The target was a fluoroacetyl-CoA-specific thioesterase-like domain-containing protein from Sordariomycetes.

Target sequence: MWRTVRVKLTNAQLRVKSSDLASAISTDSQDAFPNVFATARLVALMEIASTRALTPLLQPGQLSVGVSIDMTHSAPTPPGAEVTATATYVGKDEKLYVFDVVAKDEGGEVGKAVHRRPIVNAK

Starting minibinder sequence: MIEIYSDEGSYKLKASNKNVRIEIEINKKDVDVMIRGKDEDIDKLKDDILDLLRLAQKVQETGSKKAAKKLAKKVEKILKKFQ

Modelled complex:
């Protein structure tokens, strides 16, 4: 059976909402956070950008899972602003596909990461 | 067979043999890599497809003849693998 696979430069984007703040996860009013995009949400966006690069390569019954991410969140992003994470495939480490991920808002770079994930069979 | 079309701001590569077809389009906005082949051959090509994307992104970023030559050599290598 013949198959066509198409891969593109991948990114993921969101506009920062109140649900994307660290305070949205906290259950204790004494937990104090700045009114800016949470680091954990940036990690999720970076993972999504990386996953999208692998999606066209998946066969039925396959998926990819995140194994590690080494990231820096270097600038704050306020609610209402857009953040874009762009994943660049940089090579394979055994079974792990490795991505350099850069995140930007209107002010420039706000984060970067090295993210690793394999393709696995879902059972 | 490899055909390359290049002008200011864009690069297109089309290549094929009886078993595999590869098309790559690069411009300032986008990098697009397409491969067509048998399902079992595509499964063996996952790493190569991602390597083509990586090399194509270098062409987009640099616009250099060196990057374009590397991309074309990788395409040629894939075609020979599935001749």
């Amino acid at each position: 059976m013949w198959r066509t696979v198409r891969v593109k430069l991948t990114n993921a984007q969101l506009r920062v909402k109140s649900s994307d703040l660290a305070s949205a996860i906290s259950t204790d009013s004494q937990d104090a956070f700045p009114n800016v995009f949470a680091t954990a949400r940036l990690v999720a966006l970076m993972e999504i950008a990386s996953t999208r690069a692998l999606t066209p390569l998946l066969q039925p019954g396959q998926l990819s899972v995140g194994v590690s991410i080494d990231m820096t969140h270097s600038a704050p992003t306020p609610p209402g602003a857009e953040v874009t994470a762009t994943a660049t495939y940089v090579g394979k480490d055994e079974k792990l596909y490795v991505f350099d991920v850069v995140a930007k808002d209107e002010g420039g770079e706000v984060g970067k990461a090295v993210h690793r994930r394999p393709i696995v069979n879902a059972k | 067979m490899i055909e390359i079309y290049s002008d200011e701001g864009s690069y297109k590569l089309k290549a094929s043999n009886k078993n595999v077809r590869i098309e790559i389009e690069i411009n300032k906005k986008d990098v697009d890599v397409m491969i067509r082949g048998k399902d079992e051959d595509i499964d063996k090509l996952k790493d190569d497809i991602l390597d083509l994307l990586r090399l194509a992104q270098k062409v987009q970023e640099t616009g250099s003849k060196k990057a374009a030559k590397k991309l074309a050599k990788k395409v040629e290598k894939i075609l020979k693998k599935f001749q």

All structures and changes in binding described here were computed predictions, not measurements.

The first step was I35→V, in the binder's fourth strand. Set against the starting design, the variant was a stronger predicted binder and became the baseline. Both residues made a backbone hydrogen bond with target V5, so the contacts did not explain the gain. The smaller valine may have fitted more easily where the two proteins' strands paired.

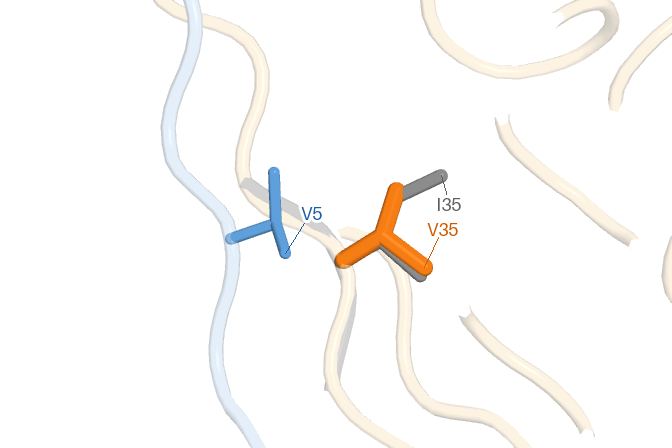
Binder edit I35→V beside target V5, with the old side chain in gray, the new one in orange and the target in blue. Only one of the repeated predictions is pictured each time, with dashes for its possible hydrogen bonds; only those that persist from model to model count as bonds in the text.

Step two combined D39→N, D47→N, I49→T and D51→N in the binder's first helix. Per the model, they probably impaired recognition severely, and they were dropped. Binder N47 traded a salt bridge with target K92 and a hydrogen bond to Y97 for a hydrogen bond to Y89. Binder T49 kept target V7 and reached V5 but lost L57. A polar side chain may have suited that hydrophobic patch poorly, though no edit was isolated.

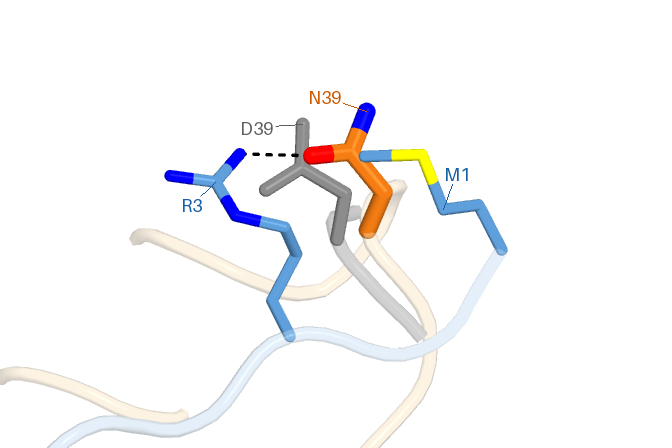
D39→N with target M1 and R3, the old binder laid onto the new pose.

Step three made D32→E, D39→A, D43→V and I49→F; predicted affinity fell far below the baseline, which stood. The edited positions kept their partners, and binder F49 added target V5. Elsewhere, binder V33, I42 and D47 lost their packing against target V7, R3 and K92, respectively. The bulky phenylalanine may have disturbed the fit, but any of the edits could have contributed.

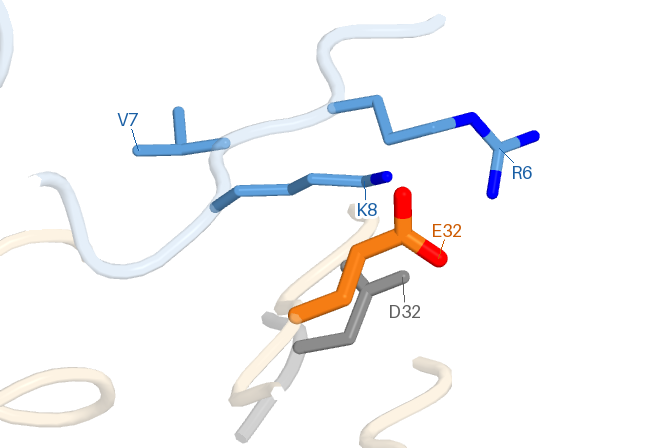
D32→E with target R6, V7 and K8.

In step four, the R54→A variant was a weaker predicted binder than the baseline and was set aside. The arginine had reached from the binder's helix to target V90, whereas alanine only grazed target Y89. New polar contacts from binder D43 and Q57 did not compensate, suggesting that the long side chain's reach was useful.

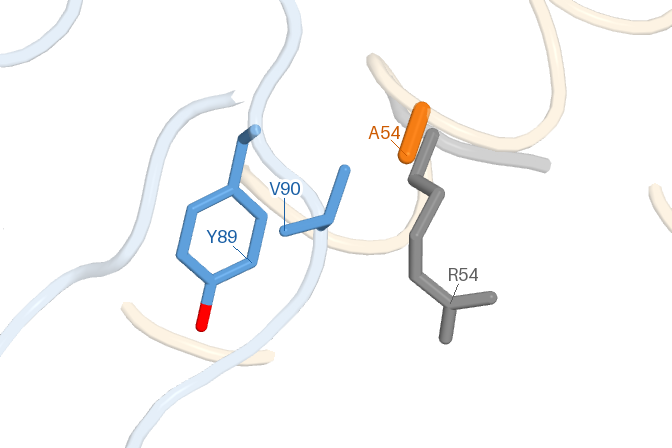
R54→A with target Y89 and V90.

Step five, V35→L, probably impaired recognition according to the model, so valine stayed. The backbone hydrogen bond to target V5 persisted, and binder I42 gained contact with that same residue, leaving no lost contact to blame. Valine had now outperformed both isoleucine and leucine, which suggested limited room at this position.

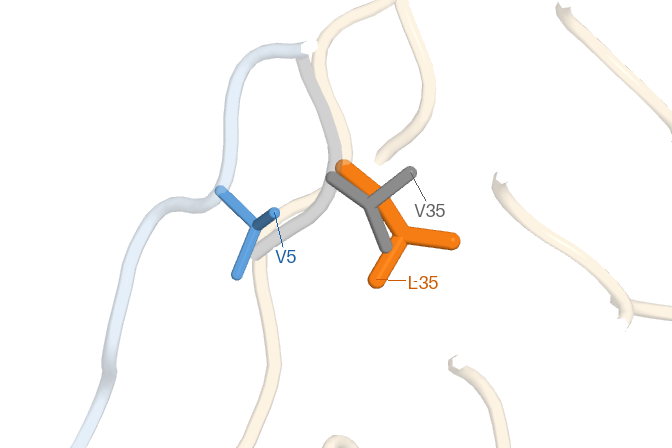
V35→L with target V5.

Step six placed I42→H in the binder's helix; predicted affinity matched the baseline, and the edit was not kept. Histidine preserved the contact with target R3, added L57 and Q59, and hydrogen-bonded to the L57 backbone. Binder D43 meanwhile stopped resting against target Q59. The polar ring's extra partners brought no evident net benefit.

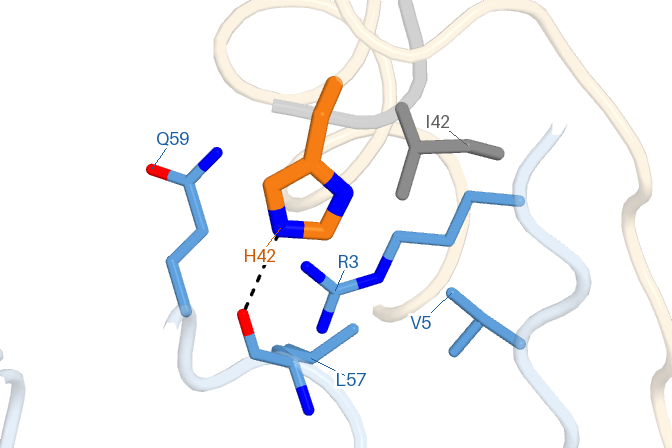
I42→H with target R3, V5, L57 and Q59.

The D39→S variant of step seven was predicted to bind about as well as the baseline, which was retained. Serine kept the backbone hydrogen bond with target M1 and added a backbone-mediated one to Q59. Because these bonds relied on the main chain, the acidic side chain appeared dispensable.

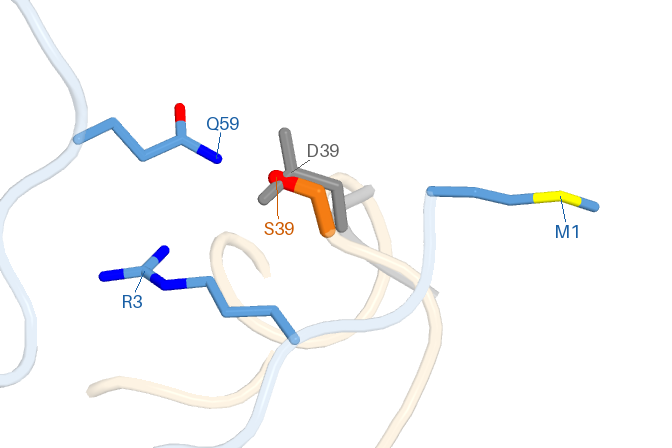
D39→S with target M1, R3 and Q59.

Step eight brought together K18→Y, V33→A, R36→K and L50→D. Per the model, recognition probably suffered greatly, and the set was discarded. The variant could not be placed reliably on the target, so its contacts were unknown. In the baseline, binder V33 had lain against target V7, and binder L50 against target L57, Y89 and Y97. Burying an aspartate among those side chains would plausibly be costly, but its effect could not be separated from the others.

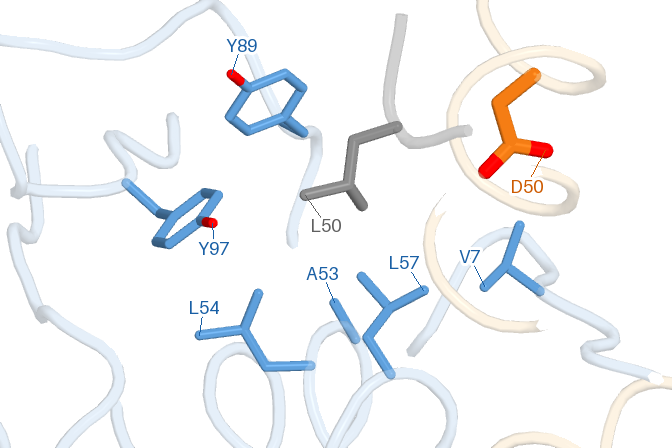
L50→D, with the variant laid onto the earlier design's pose, near target V7, A53, L54, L57, Y89 and Y97.

Step nine made M34→T on the binder's strand; computed affinity was level with the baseline, and methionine stayed. It had rested on target T4 and R6, while the shorter threonine only brushed T4, V5 and R6. Close side-chain packing here therefore seemed to add little to the strand pairing.

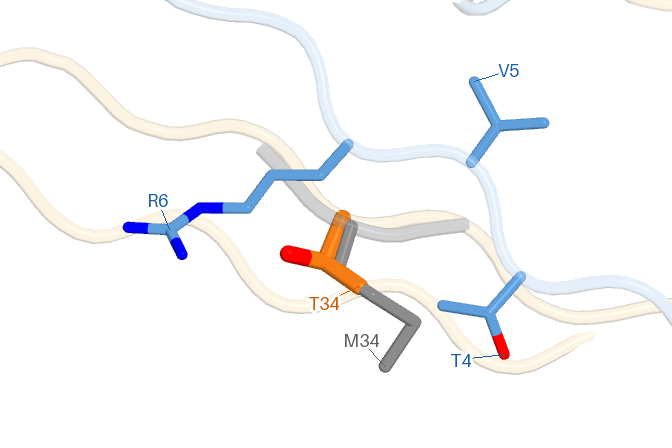
M34→T with target T4, V5 and R6.

In step ten, the D39→E variant was predicted to be an equivalent binder and was not adopted. The longer glutamate formed a salt bridge with target R3 and a hydrogen bond to Q59, while the backbone bond to target M1 remained. Aspartate, serine and glutamate fared alike, consistent with the shared backbone bond mattering more than charge.

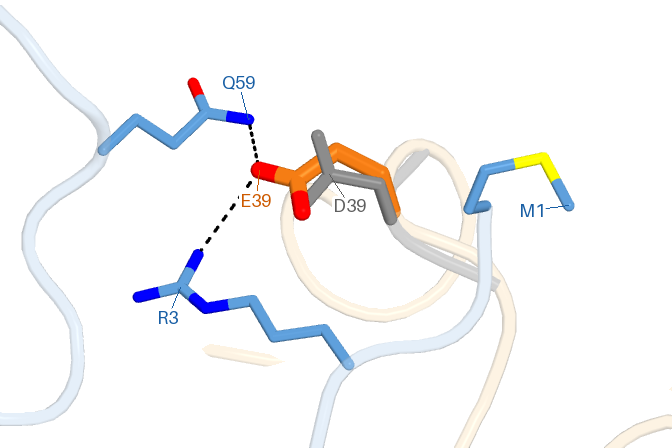
D39→E with target M1, R3 and Q59.

Step eleven, R36→Q, probably left recognition intact in the model's estimate, and the baseline did not change. Glutamine lay against target W2 as arginine had, and also touched and hydrogen-bonded to target T4. Covering the tryptophan apparently did not require a positive charge.

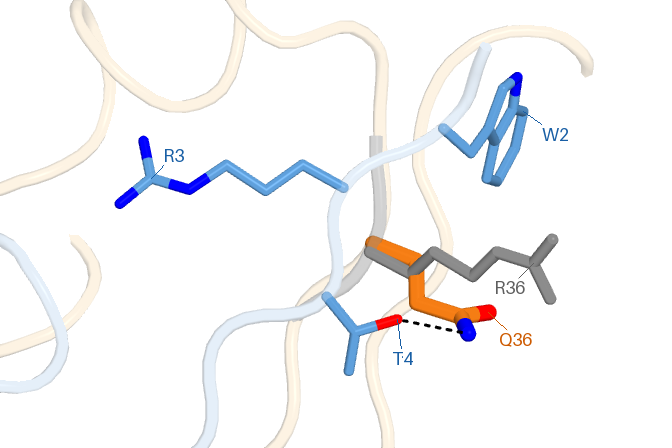
R36→Q with target W2, R3 and T4.

Step twelve introduced K38→N at the end of the binder's strand; expected affinity matched the baseline, and the edit was left out. Both side chains made only glancing contact with target M1 and W2, so there was probably little to gain or lose.

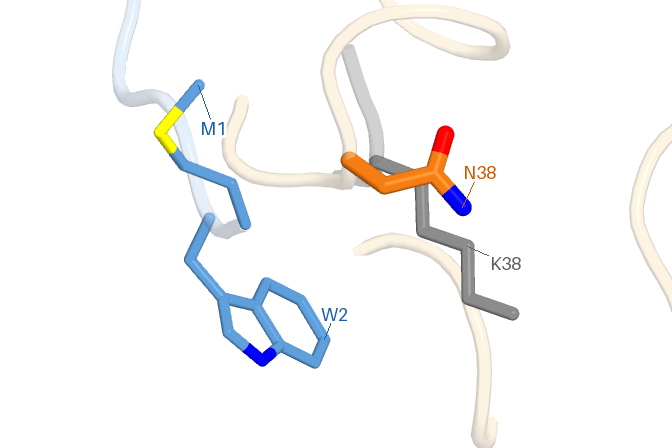
K38→N with target M1 and W2.

The variant of step thirteen carried R36→E, D39→E, L50→I and D51→S. Set against the baseline, it was a far weaker predicted binder and was rejected. Binder E36 still met target W2, and binder I50 still met target L57, Y89 and Y97, although binder D43 lost its packing with target Q59. These contacts did not explain so large a drop. Since D39→E had been neutral alone, charge reversal at 36, a beta-branched residue in the helix at 50, the change at 51 or their combination were likelier causes.

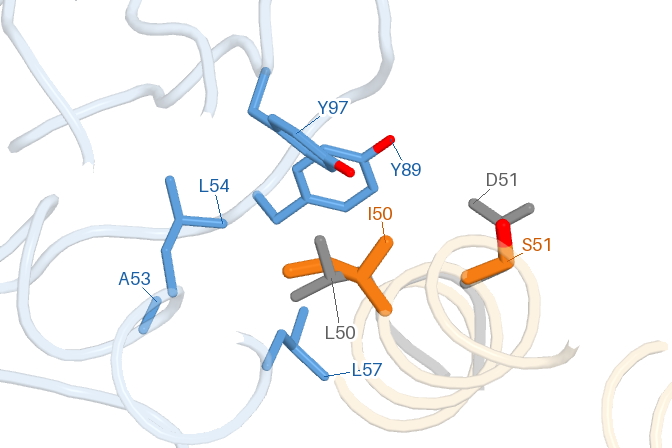
L50→I and D51→S with target A53, L54, L57, Y89 and Y97.

Per the model, K46→T in step fourteen probably preserved recognition, and the baseline stood. Lysine had contacted target L57 and I119 and hydrogen-bonded to Q62; threonine kept only L57. Gains elsewhere, including a salt bridge from binder D43 to target R3, may have offset the shorter reach.

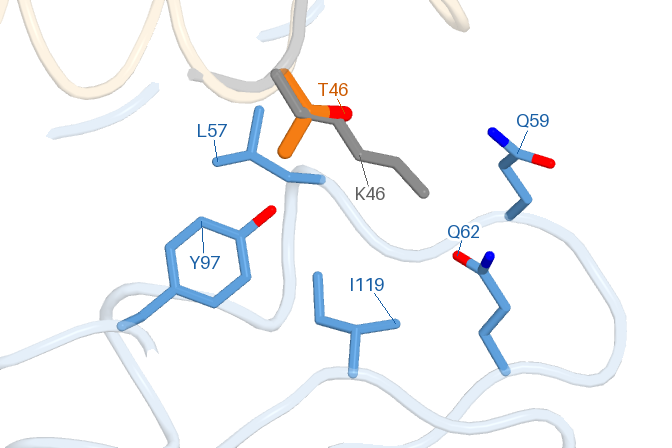
K46→T with target L57, Q59, Q62, Y97 and I119.

Step fifteen made G37→A, K38→T, K46→R and D47→S; predicted affinity increased, and all four edits entered the baseline. Binder R46 kept the lysine's partners, added target Y97 and hydrogen-bonded to the backbone of target L57. Binder S47 gave up the salt bridge with target K92 and the hydrogen bond to Y97. Binder A37 retained the backbone bond with target R3, and binder T38 remained peripheral. Arginine's broad group of hydrogen-bond donors offered a plausible explanation, but no variant isolated it.

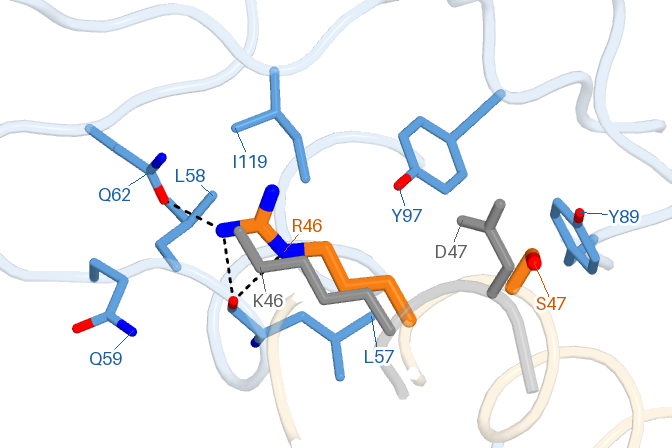
K46→R and D47→S with target L57, Q59, Q62, Y89, Y97 and I119.

Step sixteen applied R46→Q, S47→K, L53→K and Q57→I. Against the new baseline, this variant was a much weaker predicted binder and was dropped. No dependable bound arrangement emerged, so only the old contacts offered clues. The edits replaced the well-connected binder R46, put a charge where binder L53 had met target V7 and K8, and altered a contact with target L9. The new lysines might also have been repelled by target K8 and K92, though the individual effects were unresolved.

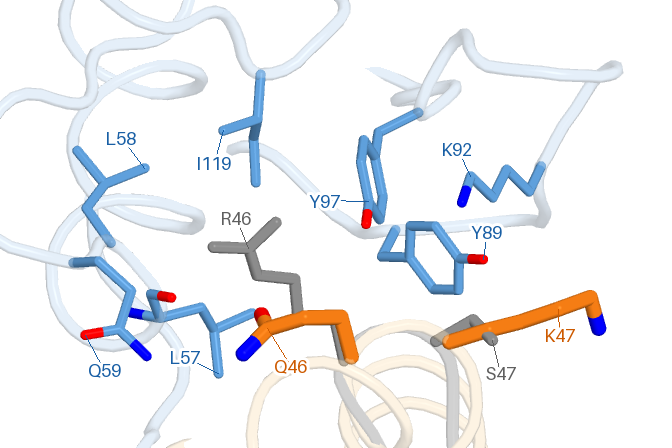
R46→Q and S47→K, with the variant laid onto the earlier design's pose, near target L57, Q59, Y89, K92, Y97 and I119.

The best design overall came from step fifteen and carried I35→V, G37→A, K38→T, K46→R and D47→S. It was predicted to bind far better than the starting design, with a confidently modelled interface.

Final sequence: MIEIYSDEGSYKLKASNKNVRIEIEINKKDVDVMVRATDEDIDKLRSDILDLLRLAQKVQETGSKKAAKKLAKKVEKILKKFQ

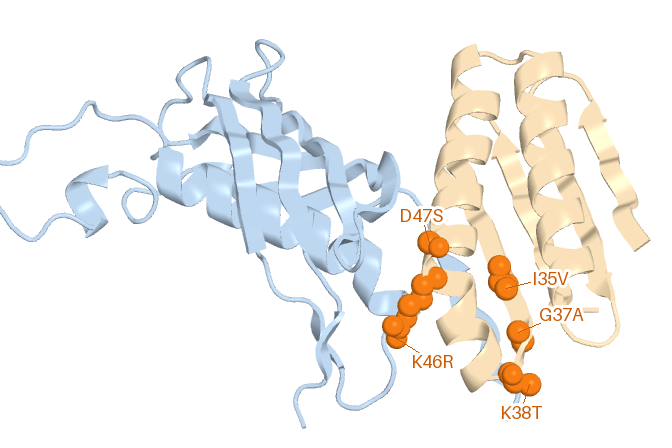
The whole final complex, with the target in pale blue, the binder in pale orange and side chains that differ from the start as orange spheres.

The predictions favored a binder that paired a strand with the target's N-terminal strand and laid a helix alongside. Backbone hydrogen bonds joined binder positions 33, 35, 37 and 39 to target V7, V5, R3 and M1, respectively. Position 35 did best with a compact valine, while 34, 36, 38, 39 and 42 tolerated the single edits tried, and extra polar contacts there brought no gain.

On the helix, the favored design kept aliphatic I49, L50 and L53 over the target surface formed by V7, L57, Y89 and Y97. Binder position 54 preferred arginine to alanine, although its contact with target V90 was not evident in the final complex. Arginine at binder 46, reaching target L57, Q62, Y97 and I119, was favored together with binder A37, T38 and S47, a combination that needed no salt bridge to target K92.

The predictions argued directly against leucine or isoleucine at binder 35 and alanine at 54. More tentatively, because the edits came in groups, they argued against polar, charged or differently shaped side chains at binder 49, 50 and 53.